Client: The site on the flagellar protein FliS from Peptococcaceae is a greasy helical surface bordered by acidic and small polar side chains. How does a minibinder cover the one while accommodating the others?

The target sequence is: MNTATPERLLVMLYDGLLRFMNEAGLALKDRQLEQAHRALIRAQEIVLELRSTLKMEVAPELADSLRSLYTFFYEKLIEANRTKTLEPLTEITGMVTELRNSFQQAEQQVLAAKEGRECV

The starting binder is: MSENSAEGILAFALLRVLLYLVKKNNPELAKALYKKIKKHLSPEEIVEKIREIAKDQGYSDEDIEKYIKRLEKVMEEVEKE

This is the structural model for those sequences.
Amino acid sequence: MNTATPERLLVMLYDGLLRFMNEAGLALKDRQLEQAHRALIRAQEIVLELRSTLKMEVAPELADSLRSLYTFFYEKLIEANRTKTLEPLTEITGMVTELRNSFQQAEQQVLAAKEGRECV
Amino acid sequence: MSENSAEGILAFALLRVLLYLVKKNNPELAKALYKKIKKHLSPEEIVEKIREIAKDQGYSDEDIEKYIKRLEKVMEEVEKE
């Protein structure tokens, strides 16, 4: 697929993040600490990737707010891995989900605009 | 100011998170996020947009009023600091 939109690529990153967070949560509940560690490392890497996608020049105050959220998520994923506890993970899961859903809605709006507005 | 979808998308994403935190009655995280958002959006804009988001998410008028009251309390407490 050579036509992925920025919004689609972002949603794919969020889906990957949520998948690894869910894997980590299940592993922590079962005390499979090596599996939890690996899943949490992968989740941390995705959060850093998301943070790297931010374009600070377009809306610097809003982008800074989102960057702060990503830093907060990163710190909570580190905390979950350091303490081997679920609480930091469950604290951020809903926030990550809302961000994922917002970017999914943006992707859908882009697709609707292409279909409603004929293009060249 | 840029009239583009990127600014609107970022604002929408951040406001969805704020609504979520208000809905979950998590005032400490809601205050922290509001402090960042208020640098770009007025309190009136934030309330208006949160109301619209909650309506689009299908919340009842009763629930929307409850969430707006929580948001206003968060905003009031930040202004006292």
């Amino acid at each position: 697929m050579n036509t992925a939109t920025p919004e689609r690529l972002l949603v794919m990153l969020y889906d990957g993040l949520l998948r690894f967070m869910n894997e980590a949560g299940l592993a922590l509940k079962d005390r499979q600490l090596e599996q939890a560690h690996r899943a949490l490392i992968r989740a941390q890497e995705i959060v850093l990737e998301l943070r790297s996608t931010l374009k600070m020049e377009v809306a610097p105050e809003l982008a800074d707010s989102l960057r702060s959220l990503y830093t907060f998520f990163y710190e909570k994923l580190i905390e979950a891995n350091r303490t081997k506890t679920l609480e930091p993970l469950t604290e951020i899961t809903g926030m990550v989900t809302e961000l994922r859903n917002s970017f999914q809605q943006a992707e859908q709006q882009v697709l609707a605009a292409k279909e409603g507005r004929e293009c060249v | 100011m840029s009239e583009n979808s990127a600014e609107g998308i970022l604002a929408f994403a951040l406001l969805r998170v704020l609504l979520y935190l208000v809905k979950k009655n998590n005032p400490e995280l809601a205050k922290a996020l509001y402090k960042k958002i208020k640098k770009h959006l007025s309190p009136e804009e934030i309330v208006e947009k949160i109301r619209e988001i909650a309506k689009d998410q299908g919340y009842s008028d009763e629930d929307i009023e409850k969430y707006i009251k929580r948001l206003e309390k968060v905003m009031e407490e930040v202004e006292k600091e």

Consultant: The binder's first helix lies along target Leu62, Leu66, Met95, Leu99 and Phe103, while its second runs past target Phe72, Asp64 and Glu61. Every structure and outcome here is a computed prediction, not a laboratory measurement.

Client: Each trial modifies the best design so far. What does A13M do in the first helix?

Consultant: Predicted affinity is much lower. Alanine rests against target Phe103, whereas methionine also reaches Leu66, Leu99 and Ser102. The extra contacts probably reflect crowding in a space suited to a methyl group.

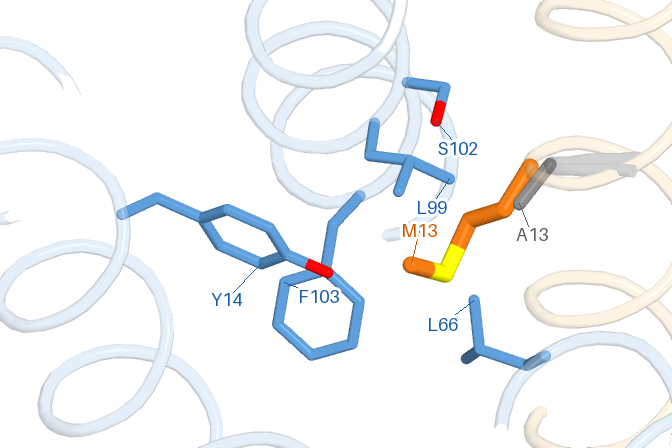
A13M is shown with the old side chain in gray, the new in orange, and target residues including Leu66, Leu99 and Phe103 in blue. Dashes in these pictures mark polar contacts in a single prediction; the description keeps to bonds found in a majority of the models.

Client: And R16I, a turn further along?

Consultant: The predicted effect is strongly negative. Arginine forms a salt bridge with target Glu98 and lies against Ser102. Isoleucine cannot pair with a charge, which may be why the model finds no reliable placement for this binder.

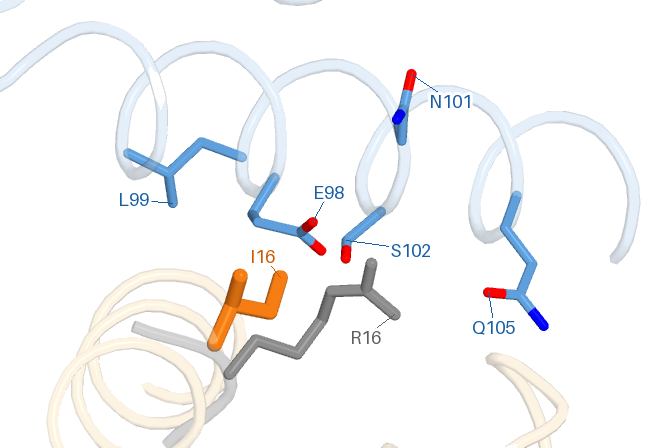
R16I is shown with target Glu98, Asn101 and Ser102.

Client: What about L33V in the second helix?

Consultant: By the model, it is far less likely to bind. Leucine reaches target Leu69, but valine, apparently too short, makes no lasting contact. A new hydrogen bond from binder Arg16 to target Ser102 does not compensate.

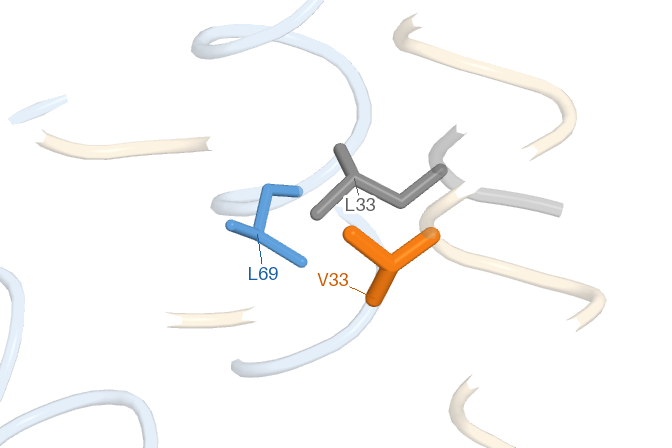
L33V appears beside target Leu69.

Client: How does L10A fare?

Consultant: Predicted affinity is lower. This first-helix leucine covers target Leu62 and Ala63, while alanine keeps only Leu62. Binder Glu7 also comes close to target Glu61, so repulsion may add to the lost burial.

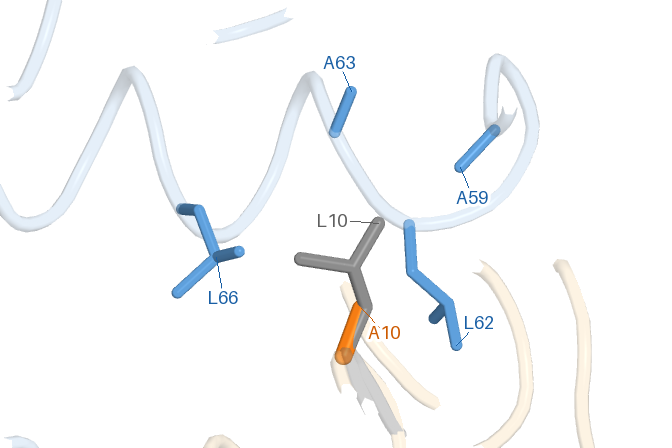
L10A appears with target Leu62, Ala63 and Leu66.

Client: What happens with L29R?

Consultant: The predicted effect is positive, making this the best design so far. Leucine in the second helix touches target Phe72 and Glu91; arginine keeps only Phe72. Elsewhere, binder Arg16 gains a hydrogen bond to target Ser102, and binder Val17 loses target Leu69. Positive charge may suit this acidic neighbourhood, though no new salt bridge appears.

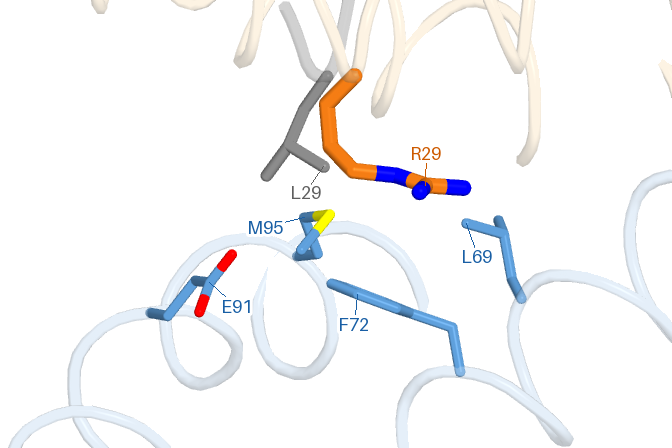
L29R is drawn with target Phe72, Glu91 and Met95.

Client: And R29H at that same position?

Consultant: Predicted affinity is lower, so arginine stays. Both side chains touch target Phe72, and the contacts do not explain the difference. Histidine, like leucine, may lack a useful positive charge.

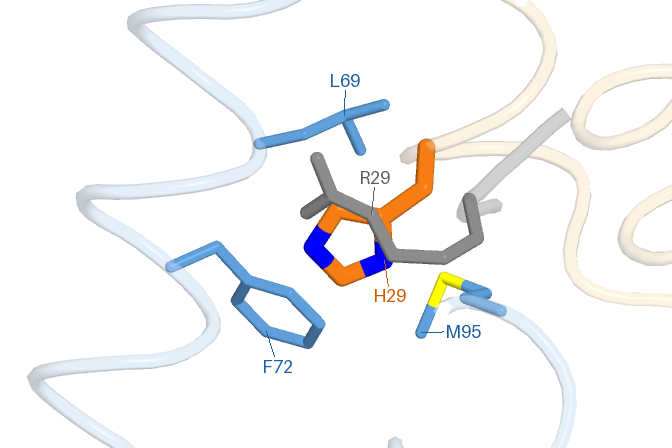
R29H is drawn with target Leu69, Phe72 and Met95.

Client: What do K36R and H40F do together?

Consultant: They make binding much less likely, by the model. In the second helix, Arg36 keeps lysine's salt bridge to target Asp64 and adds a hydrogen bond to Ser68. Binder Phe40 touches target Glu61 as well as Leu62, while binder Lys39 loses Glu61. Added bulk may disturb this edge, but neither mutation can be singled out.

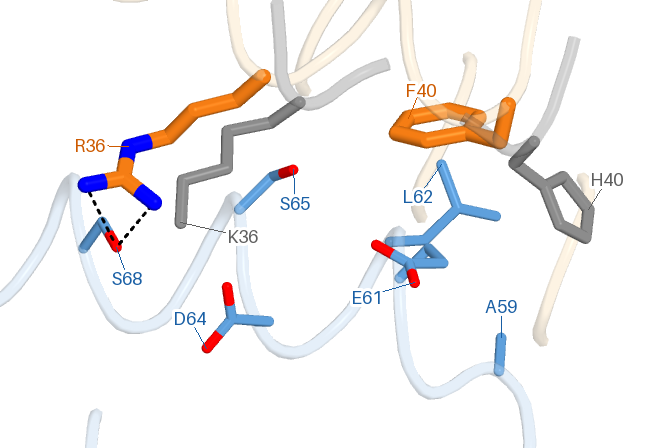
K36R and H40F appear with target Glu61, Leu62, Asp64 and Ser68.

Client: How about L10M with R16E?

Consultant: Predicted affinity is far lower. Binder Met10 extends leucine's contacts to target Ala59 and Leu66. Binder Glu16 keeps the hydrogen bond to target Ser102 but replaces the Glu98 salt bridge with neighbouring negative charges. That repulsion is a plausible cause, although the mutations come together.

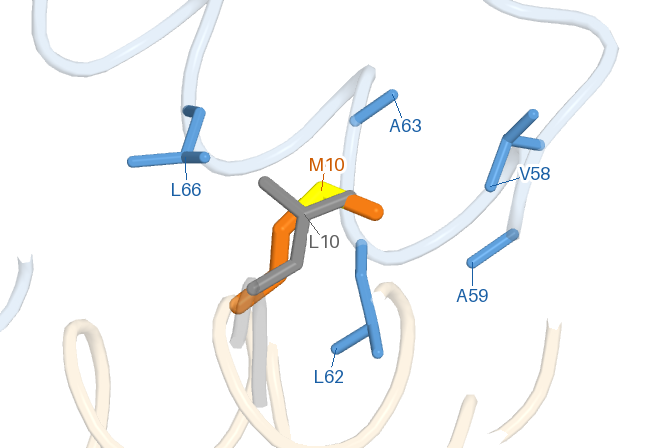
L10M is shown among target Ala59, Leu62, Ala63 and Leu66.

Client: What follows from V17E?

Consultant: The predicted effect is sharply negative. Valine in the first helix nestles against target Met95 and Leu99; with glutamate, no dependable complex emerges. Burying a charge among those nonpolar side chains is probably too costly.

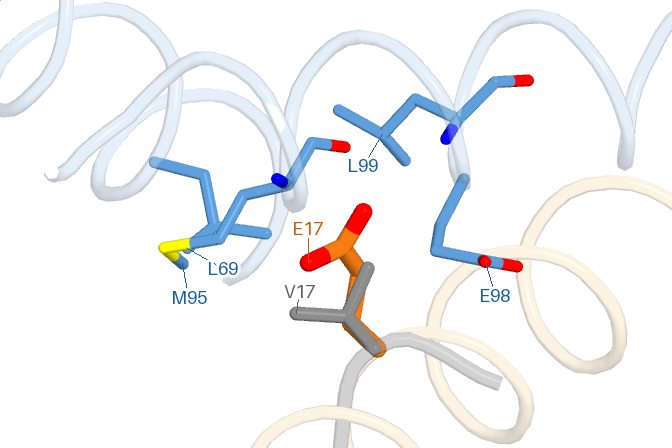
V17E is shown with target Leu69, Met95 and Leu99.

Client: And H40A?

Consultant: Predicted affinity is higher, and the mutation joins L29R in the best design so far. Alanine retains histidine's contact with target Leu62. Binder Leu33 now meets target Leu69, and binder Lys36 hydrogen-bonds to target Ser68, suggesting that a smaller residue lets the second helix settle better.

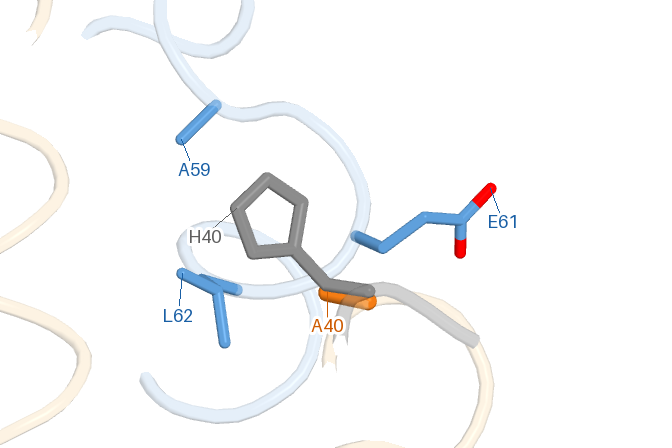
H40A appears with target Ala59, Glu61 and Leu62.

Client: What about Y20V with A40V?

Consultant: The model rates the pair less likely to bind. Binder Val20 still meets target Gly94, Met95 and Glu98, and binder Val40 still meets target Leu62. However, binder Leu14 and Leu33 lose target Ser65 and Leu69, respectively. Valine's branching may suit these helices poorly, though each mutation's share is unknown.

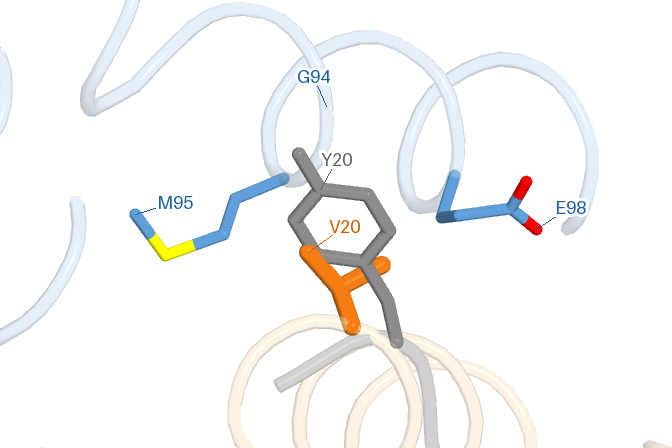
Y20V is drawn against target Gly94, Met95 and Glu98.

Client: What does E3P do in the binder's opening loop?

Consultant: Predicted affinity is about the same, so it is not kept. Glutamate rests on target Val58, while proline only grazes Gln109. This loop position seems to contribute little.

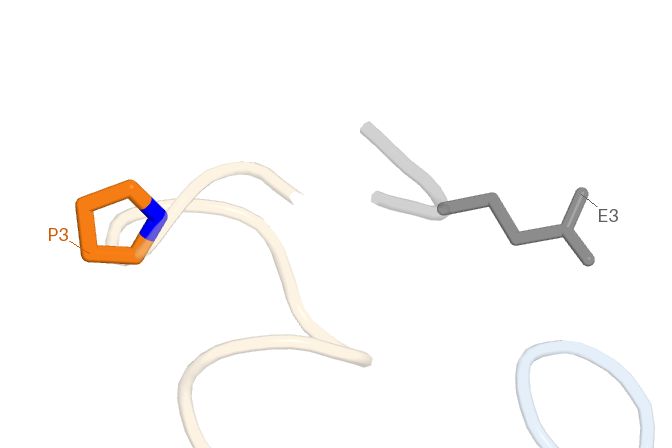
E3P is shown with the old binder laid onto the new pose and no target residue near enough to draw.

Client: How does the trial of F12T with K39R turn out?

Consultant: The predicted effect is positive, and both carry forward. Binder Phe12 lies on target Ser102 and Gln105, whereas threonine just brushes Ser102. Binder Arg39 keeps lysine's contact with target Glu61, adding a hydrogen bond to its backbone and a salt bridge to Asp64. The backbone of binder Ala13 also hydrogen-bonds to target Ser102. Either mutation, or both, could supply the gain.

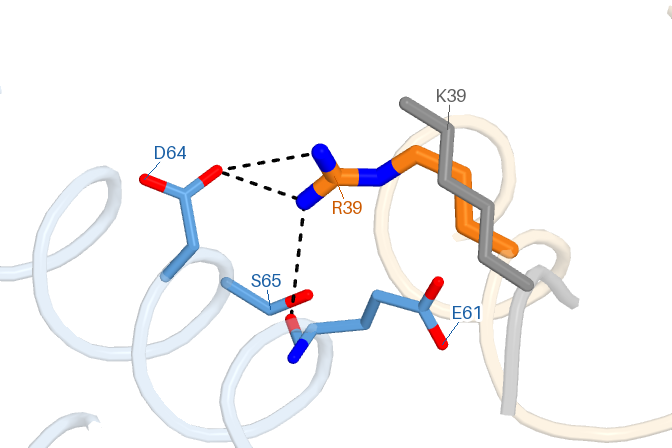
K39R appears with target Glu61, Asp64 and Ser65.

Client: And E3R with R16Y?

Consultant: Binding is far less likely, by the model. Binder Glu3 has no stable partner now, and arginine there merely skims target Val58. Binder Tyr16 keeps arginine's packing and hydrogen-bonds to target Gln105, but loses the salt bridge and backbone hydrogen bond to Glu98. As with isoleucine and glutamate, the missing charge pair is the likely problem.

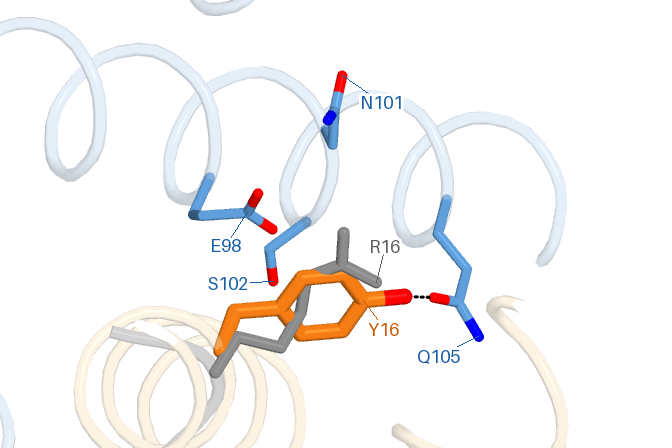
R16Y is shown with target Glu98, Ser102 and Gln105.

Client: What is the effect of L21M?

Consultant: The predicted effect is neutral, and leucine stays. Either side chain reaches target Met95 from the first helix. Binder Arg29 trades its own Met95 contact for a salt bridge to target Glu91, without evident benefit.

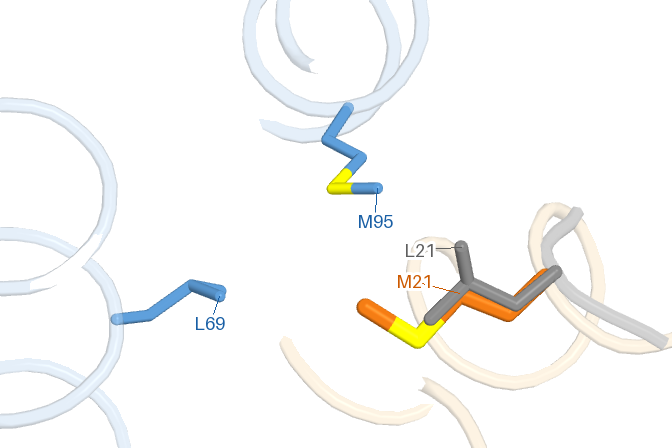
L21M appears beside target Leu69 and Met95.

Client: How about E7Q with L10M?

Consultant: Predicted affinity is essentially unchanged, so neither is adopted. Binder Gln7 keeps target Ala59 and adds Leu62, while binder Met10 covers target Leu62 and Ala63 as leucine does. This tolerance supports R16E as the main liability in the earlier pair.

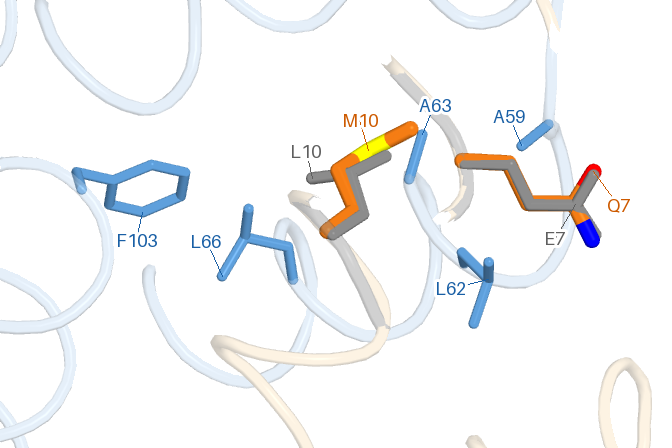
E7Q and L10M are drawn with target Ala59, Leu62 and Ala63.

Client: And E3H with L14R?

Consultant: Predicted affinity is much lower, and the binder cannot be placed with confidence. Binder Glu3 has no lasting contact to lose, but Leu14 sits against target Leu62, Ser65 and Leu66. A charge in that largely nonpolar patch is the likelier cause, though it is not isolated.

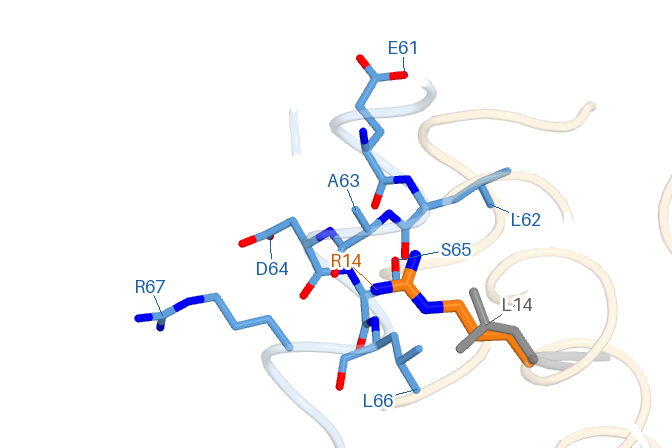
L14R is shown near target Leu62, Ser65 and Leu66, with the variant laid onto the earlier design's pose.

Client: Which design is best overall?

Consultant: The one carrying F12T, L29R, K39R and H40A. Its predicted affinity is far higher than the starting binder's, and its interface is modelled confidently.

Its sequence is: MSENSAEGILATALLRVLLYLVKKNNPERAKALYKKIKRALSPEEIVEKIREIAKDQGYSDEDIEKYIKRLEKVMEEVEKE

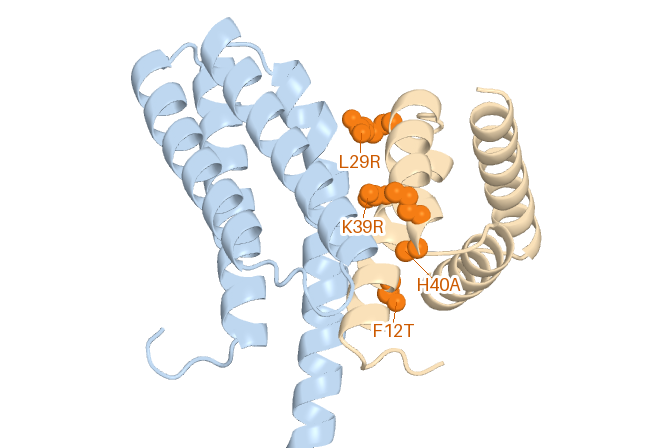
The final complex shows the target in pale blue and the binder in pale orange, with side chains that differ from the start as orange spheres.

Client: So what does this target want from a binder?

Consultant: The predictions favor a closely fitted nonpolar core. On the binder, that means a small Ala13 against target Phe103, Val17 against Met95 and Leu99, and leucine-sized side chains at positions 10, 14 and 33 to cover target Leu62, Leu66 and Leu69. Binder Tyr20 and Leu21 extend that cover over target Met95.

Around the core, they favor positive charge, above all binder Arg16 facing target Glu98. Binder Arg29 lies by target Phe72, and binder Lys36 and Arg39 pair with target Asp64, though Arg39's gain is shared with Thr12. At binder position 40, they prefer a small alanine.

They argue against charging the core, enlarging position 13, shortening Leu10 or Leu33, and giving up the Arg16 salt bridge. Extra contacts alone do not ensure higher predicted affinity.